# Shaping a minibinder for 2,3-dihydro-2,3-dihydroxybenzoate dehydrogenase

The target is 2,3-dihydro-2,3-dihydroxybenzoate dehydrogenase, an enzyme from Alcaligenaceae bacteria. Its site is built mostly from loops and helices, which a 63-residue minibinder meets mainly with its first and second helices.

Target sequence: MYPEFQQQHVLISGAASGIGENVAQQLLALGARLTIIDLHADALNALAAQYPEHVLALGCDVGDFDAVANVVSQAEARFGSIDKLVCAAGRLQMGDITDLSAEQWQKTFTTNTNGVFNLCHHVGLRMKAQKRGAIVNISSNAATSPRMSMGAYAASKAAVTQMSRCLALELAAYNVRVNVVSPGSTDTPMQQAMWQQGSSRETVIAGSGPHYRLGIPLQKIATPAEIANGVLYLLSDQASHITLHDLRIDGGATLDQ

Starting binder: SKEERYKELARLALKYAESKGVKTVDDLETIVASEWEENADLFGDEFPAIDKYAKKFIEEKNK

The two are predicted to dock like this:
């Protein structure tokens, strides 16, 4: 229970699906006012329609520095000062590092790393002047535990994690907290639909020696709500003495590495 | 067969993605990007085939 979210203005990127969508839904249920962004505004229509007085839905490529500045200005015009920021937008490019093109690499970093930088720059500047705020950036346990054929993604998320720690240090004197949530495997509605045809969660839970994966000690795959619970906690006043932290929510899959 | 399994998984994922408004390959990588990413994690070395069939099916539907 987080009474402080009532009427607070939260900006959320990557809100159309997955973890970002669940965070948005939980905050709206608590009475927050949201600016939600994703690449196409149409992807946000269902949530905006459900909460028309509490949602501003905007299309924005987070990799575009000037477009993000414009979104932040529109957010302030609609709901006033931004109290909280959640960066959940991301892009996955599969491939061994030696098979990736320079363009595939750059596109991954533009969205995952530059996108978080762009949002943190524009919103962080305002929070610094306001002397209040909380930021949570969604990274991954792949940022600290290597994964085969995910090198661009993993590298981009490692950059997010370390950039977030530097930002946290810089903004601490201004009463702004910055933390990271690093999820492991997450059983989203897409995966739930796929499992209904006899697919096996057991192989993910058990791990893979050939791929050097330990499996998941808690013997289950996390739900999006379990990840979002950590995000809300770190945004809340109950985390008032927590900054610089990388909260790993992966069921023990990486032994906290 | 393995290939028919991959095709069926791709179809199931796309049925869900369509309910979220996905119509193009770009939509798949943006509108449902985080959920598509979790397929890579959850299906491991099966995912490249699932991804290939999903993108092929979108392109065929849009012809």
């Amino acid at each position: 229970m987080y009474p402080e979210f009532q009427q607070q203005h939260v900006l959320i990127s990557g809100a159309a699906s997955g973890i970002g969508e669940n965070v948005a839904q939980q905050l709206l249920a608590l009475g927050a006012r949201l600016t939600i962004i994703d690449l196409h505004a149409d992807a946000l229509n269902a949530l905006a329609a459900q909460y028309p007085e509490h949602v501003l839905a905007l299309g924005c490529d987070v990799g575009d520095f000037d477009a993000v500045a414009n979104v932040v200005s529109q957010a302030e015009a609609r709901f006033g000062s931004i109290d909280k920021l959640v960066c959940a937008a991301g892009r996955l490019q599969m491939g061994d590092i030696t098979d990736l093109s320079a363009e595939q690499w750059q596109k991954t970093f533009t969205t995952n790393t530059n996108g978080v930088f762009n949002l943190c720059h524009h919103v962080g500047l305002r929070m610094k002047a306001q002397k209040r705020g909380a930021i949570v950036n969604i990274s991954s346990n792949a940022a600290t535990s290597p994964r085969m054929s995910m090198g661009a993604y993993a590298a981009s998320k490692a950059a997010v994690t370390q950039m977030s720690r530097c930002l946290a240090l810089e903004l601490a004197a201004y009463n702004v907290r910055v933390n990271v949530v690093s999820p492991g495997s997450t059983d989203t509605p897409m995966q739930q639909a796929m499992w209904q045809q006899g697919s096996s969660r057991e192989t993910v839970i058990a791990g893979s020696g050939p791929h050097y994966r330990l499996g998941i000690p808690l013997q289950k795959i996390a739900t999006p709500a379990e990840i979002a619970n950590g995000v809300l906690y770190l945004l809340s006043d109950q985390a008032s003495h927590i900054t610089l932290h990388d909260l790993r929510i992966d069921g023990g899959a990486t032994l906290d590495q | 067969s393995k290939e028919e399994r991959y095709k069926e998984l791709a179809r199931l994922a796309l049925k869900y993605a369509e309910s979220k408004g996905v119509k193009t390959v770009d939509d798949l990588e943006t509108i449902v990007a985080s959920e598509w990413e979790e397929n890579a994690d959850l299906f491991g070395d099966e995912f490249p085939a699932i991804d290939k069939y999903a993108k092929k099916f979108i392109e065929e539907k849009n012809k």

All structures and outcomes here are predictions, with no affinity measurements behind them. Each mutant carries one swap in the binder and is compared with the incumbent, the best design so far.

## The middle of helix 2 and the flanking helix 1

Q: Binder Ser34, in helix 2, hydrogen-bonds to target Ser17. What does Ser34Phe do?

A: The modelled interaction gets stronger, and this mutant becomes the incumbent. The ring lies against target Gly18, Ile19, Pro183, Thr186 and Thr188, probably filling space that serine leaves empty. Contacts shift elsewhere too, including a new salt bridge from binder Asp26 to target Arg91.

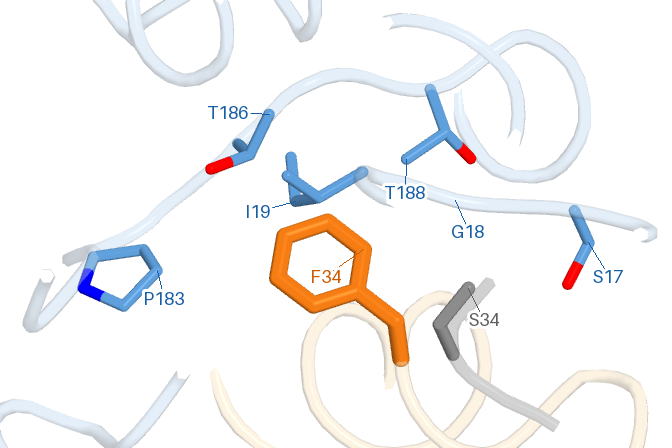
Ser34Phe, with the old side chain gray, the new one orange, and target residues including Ser17, Ile19, Pro183 and Thr188 blue. In every panel, a dashed line is a polar contact in that particular model; only those that persist from model to model count as bonds in the text.

Q: In helix 1, binder Leu9 rests on target Met194 and Gln197. How does Leu9Ile fare?

A: Computed binding goes down sharply, so leucine stays. The mutant cannot be placed reliably on the target, leaving no contacts to explain the loss. Branching nearer the backbone may fit this helix poorly.

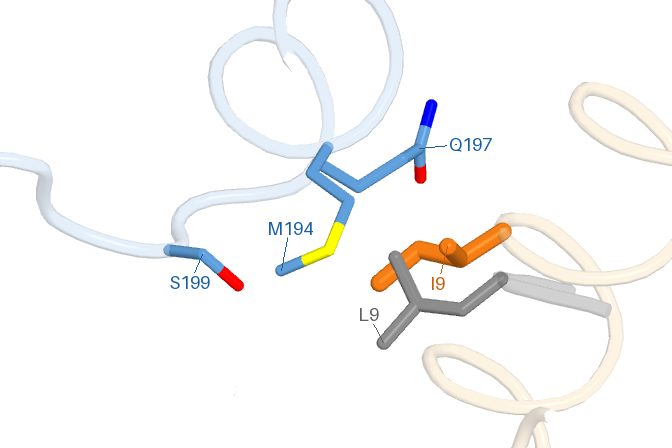
Leu9Ile beside target Met194, Gln197 and Ser199.

Q: Binder Leu42, late in helix 2, touches target Gln191, Trp195 and Val204. What follows from Leu42Ser?

A: The swap is expected to hurt and is dropped. Serine still touches Trp195 and hydrogen-bonds to Gln191 and, through its backbone, to target Ser200. It no longer reaches Val204, and the polar bonds apparently do not repay the lost hydrophobic packing.

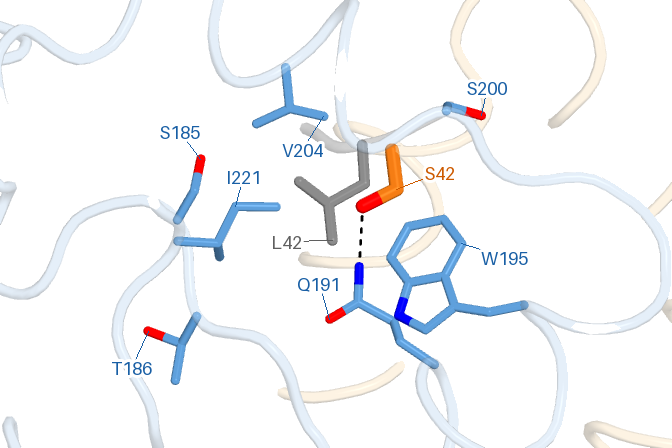
Leu42Ser among target Gln191, Trp195, Ser200 and Val204.

Q: Binder Ala33 sits against the target loop at Gly90 and Arg91. What about Ala33Leu?

A: The predicted effect is strongly negative, and the incumbent stands. No dependable bound arrangement emerges. A plausible reading is that the gap between helix and loop admits a methyl group but not leucine.

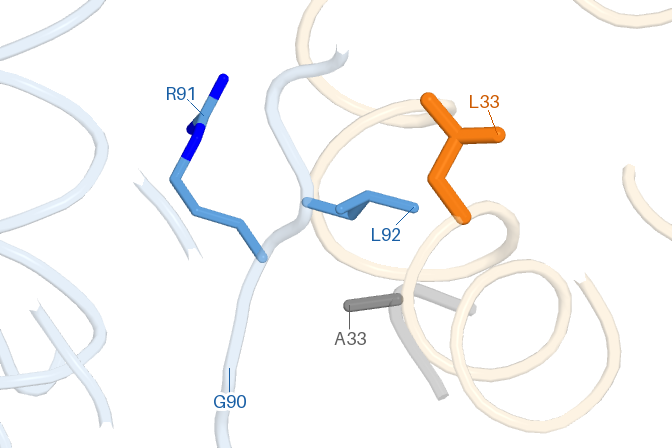
Ala33Leu next to target Gly90, Arg91 and Leu92.

Q: Leu9Ala shortens the binder side chain lying on target Met194 and Gln197. What happens?

A: The modelled interaction gets weaker, so Leu9 remains. Alanine reaches only Gln197, and binder Leu12 also loses touch with Met194. Together with the isoleucine mutant, this suggests that both leucine's reach and its shape matter.

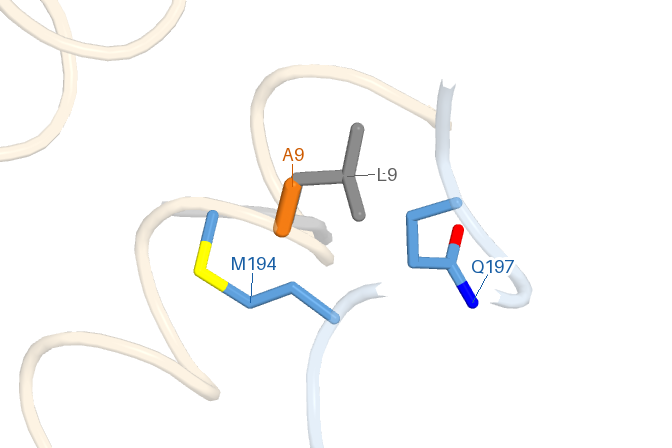
Leu9Ala with target Met194 and Gln197.

## Along the target's Thr186 to Met194 stretch

Q: Binder Glu35 hydrogen-bonds to target Ser17 and the Gly18 backbone, touches Thr188 and Met190, and bonds through its own backbone to Gln191. How does Glu35His compare?

A: It is predicted to impair binding severely and is discarded. The complex is too uncertain to read contacts from, but a rigid ring probably cannot reproduce the way glutamate accepts hydrogen bonds from this loop.

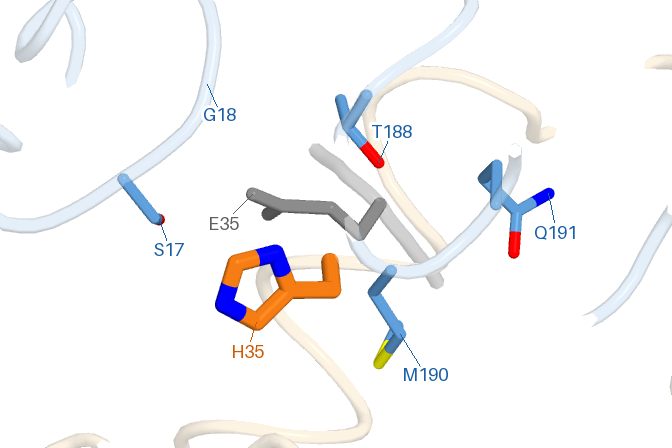
Glu35His amid target Ser17, Gly18, Thr188, Met190 and Gln191.

Q: Binder Glu38 contacts target Ser185, Thr186 and Gln191, with a hydrogen bond to the Thr186 backbone. What does Glu38Gln change?

A: Computed binding goes up, and Gln38 joins Phe34 in the incumbent. Glutamine keeps that hydrogen bond and still touches Thr186 and Gln191. The contacts change too little to explain the gain, though a neutral amide may cost less to bury than a carboxylate.

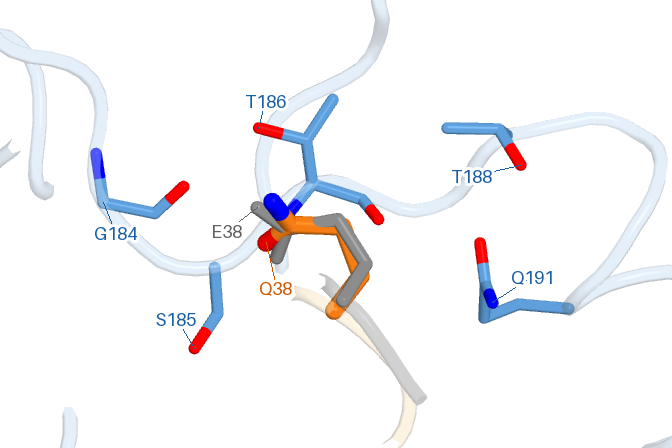
Glu38Gln near target Ser185, Thr186 and Gln191.

Q: Binder Phe43, at the end of helix 2, leans on target Met194 and Ser199. What is the effect of Phe43Tyr?

A: The predicted effect is negative, so phenylalanine stays. Tyrosine holds on to Met194 but loses Ser199. Its hydroxyl finds no hydrogen-bond partner on the target and may nudge the ring out of place.

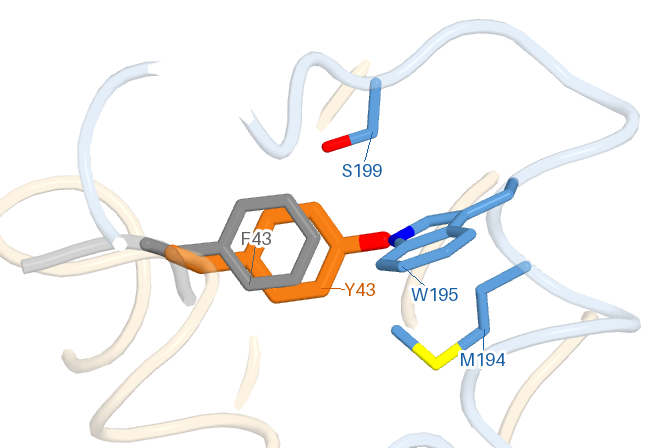
Phe43Tyr beside target Met194, Trp195 and Ser199.

Q: Glu35Pro replaces the binder glutamate that bonds to target Ser17, Gly18 and Gln191. How does it do?

A: The modelled interaction gets much weaker, and Glu35 is retained. There is no trustworthy complex to inspect. Proline may distort helix 2, and like histidine it removes the carboxylate, which could be the shared cause.

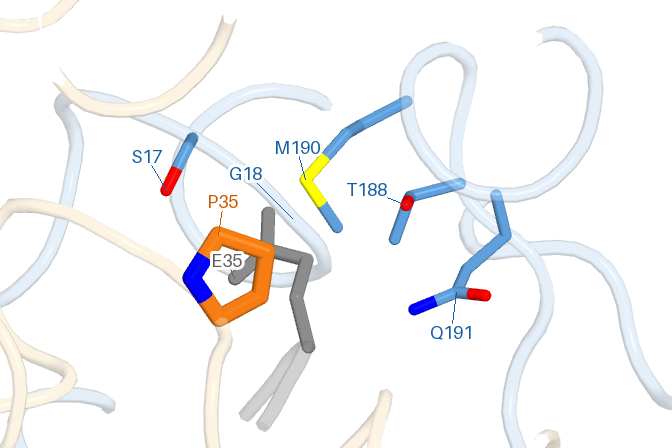
Glu35Pro with target Ser17, Gly18, Thr188, Met190 and Gln191.

Q: Binder Asn39 hydrogen-bonds to target Gln191 and touches Met194. What comes of Asn39Met?

A: This swap is predicted to improve binding and is carried forward. Methionine gives up the hydrogen bond and settles against target Met190 and Met194, while binder Leu42 also gains contact with Met194. A flexible, nonpolar chain likely suits this methionine patch better than an amide does.

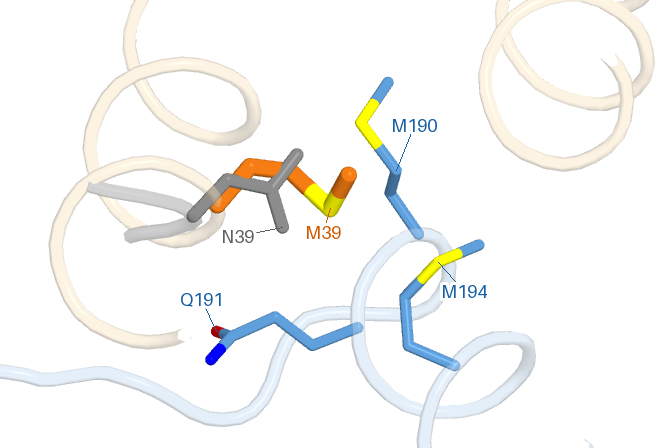
Asn39Met alongside target Met190, Gln191 and Met194.

## The C-terminal part of helix 2

Q: Binder Asp41 forms salt bridges with target Arg147 and Arg213 and a hydrogen bond with Ser185. What does Asp41Gln do?

A: Computed binding is about unchanged, and the incumbent stays. Glutamine keeps the Ser185 bond but loses the salt bridges, which may earn little more than it costs to strip water from the charges.

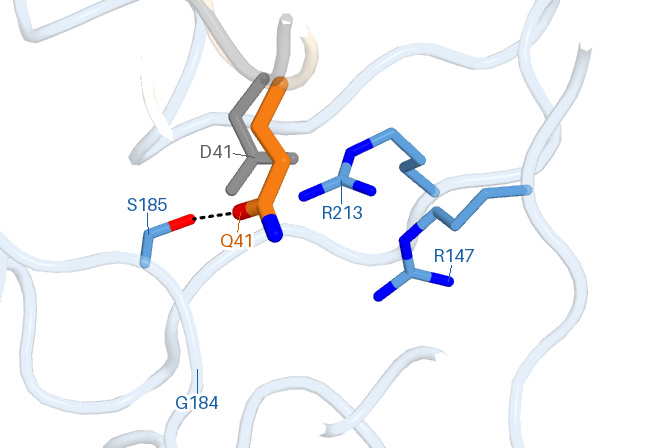
Asp41Gln near target Arg147, Ser185 and Arg213.

Q: Asp41Ala trims the same binder residue, partner to target Arg147, Arg213 and Ser185, to a methyl group. What is the result?

A: The predicted effect is again roughly neutral, and Asp41 remains. Alanine only grazes Ser185 and Arg213, so even the hydrogen bond appears dispensable.

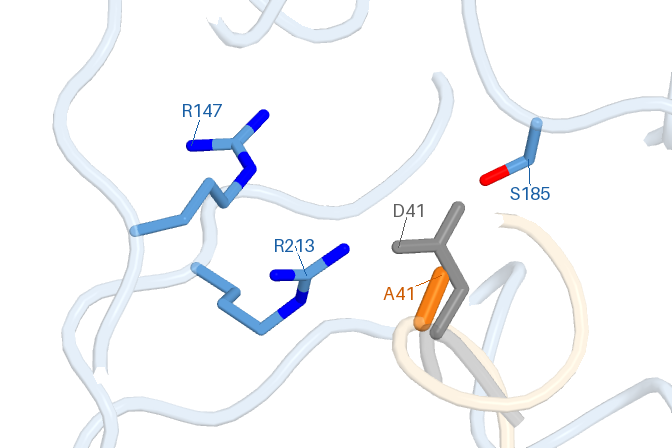
Asp41Ala with target Arg147, Ser185 and Arg213.

Q: Binder Met39 lies on target Met190 and Met194. How does Met39Phe fare?

A: Computed binding goes down, so methionine is kept. The ring touches the same residues, but binder Leu42 loses its contact with Met194. Since methionine also outranks asparagine, the patch seems to prefer a side chain that is both nonpolar and pliable.

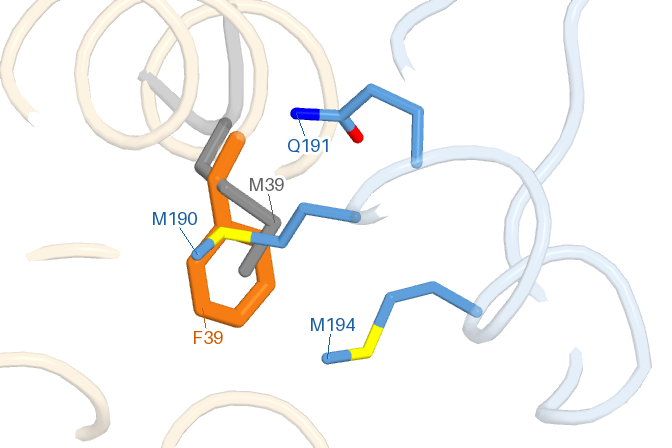
Met39Phe against target Met190, Gln191 and Met194.

## Around the turn between helices 1 and 2

Q: Binder Asp26, early in helix 2, makes salt bridges to target Arg91 and Lys107. What about Asp26Asn?

A: The modelled interaction holds about steady, and the swap is not adopted. Asparagine trades the salt bridges for a hydrogen bond to Arg91, which may be an adequate substitute.

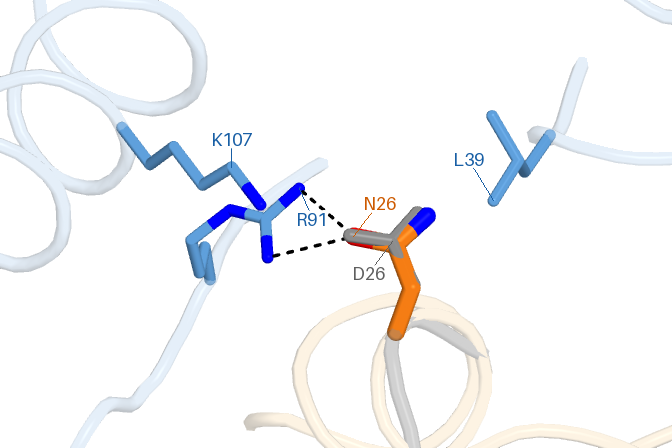
Asp26Asn beside target Leu39, Arg91 and Lys107.

Q: Binder Glu29 forms a salt bridge with target Arg91 and a backbone-to-backbone hydrogen bond with Leu92. What happens with Glu29Lys?

A: It is expected to hurt a great deal, so glutamate stays. Lysine preserves the backbone bond and adds a hydrogen bond to target Gln93, but brings a positive charge up against Arg91. Repulsion is the likely problem, and binder Asp26 also loses its bridge to target Lys107.

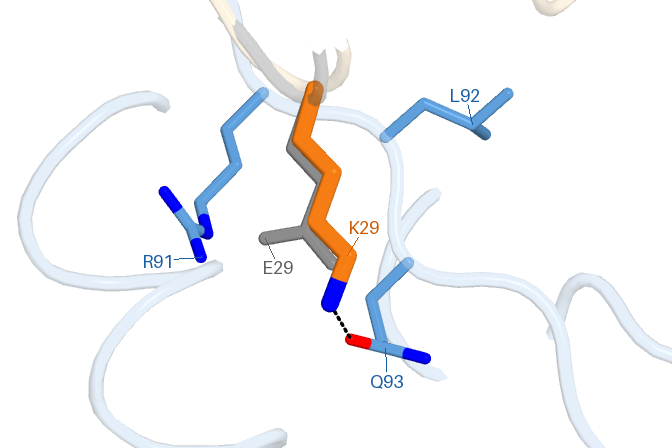
Glu29Lys next to target Arg91, Leu92 and Gln93.

Q: Binder Lys20, in helix 1, hydrogen-bonds to the target's Ala16 backbone, touches Ser17 and pairs with Glu21. How does Lys20Leu compare?

A: Predicted binding stays about level, and the incumbent stands. Leucine merely brushes target Ala16, Ser17 and Ala43, while binder Glu35 regains a hydrogen bond to the target's Gly18 backbone. That bond may compensate, or lysine's contacts may simply be worth little.

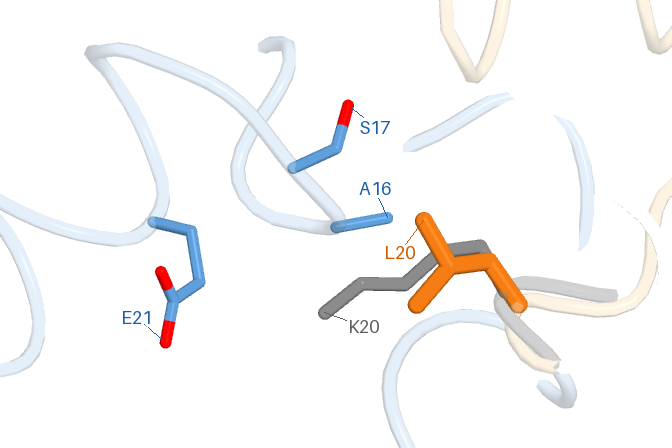
Lys20Leu near target Ala16, Ser17 and Glu21.

## The whole interface

The best design combines Ser34Phe, Glu38Gln and Asn39Met. Its computed binding is far better than the starting binder's, and its interface is predicted with confidence.

Final binder: SKEERYKELARLALKYAESKGVKTVDDLETIVAFEWEQMADLFGDEFPAIDKYAKKFIEEKNK

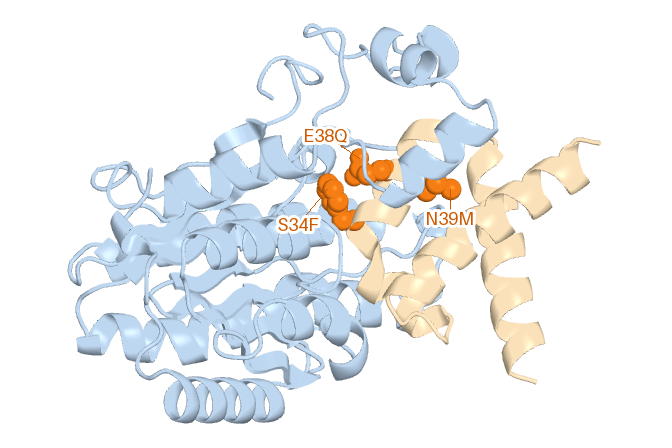
The final complex, with the target pale blue, the binder pale orange, and side chains that differ from the start as orange spheres.

The predictions favor a binder whose second helix presents well-fitted nonpolar side chains: phenylalanine at 34 against target Ile19 and Pro183, flexible methionine at 39 on target Met190 and Met194, and leucine at 42 and phenylalanine at 43 nearby. They also prefer small alanine at 33, and leucine at 9, although that residue makes no clear target contact in the final model.

Among polar binder positions, they favor glutamate at 35, neutral glutamine at 38 by the target's Thr186 backbone, and glutamate at 29 facing target Arg91. The salt bridges from binder positions 20, 26 and 41 look optional, at least when changed one position at a time.

The swaps to avoid, on these predictions, are a positive charge at 29, bulk at 33, histidine or proline at 35, isoleucine or alanine at 9, phenylalanine at 39, serine at 42 and tyrosine at 43.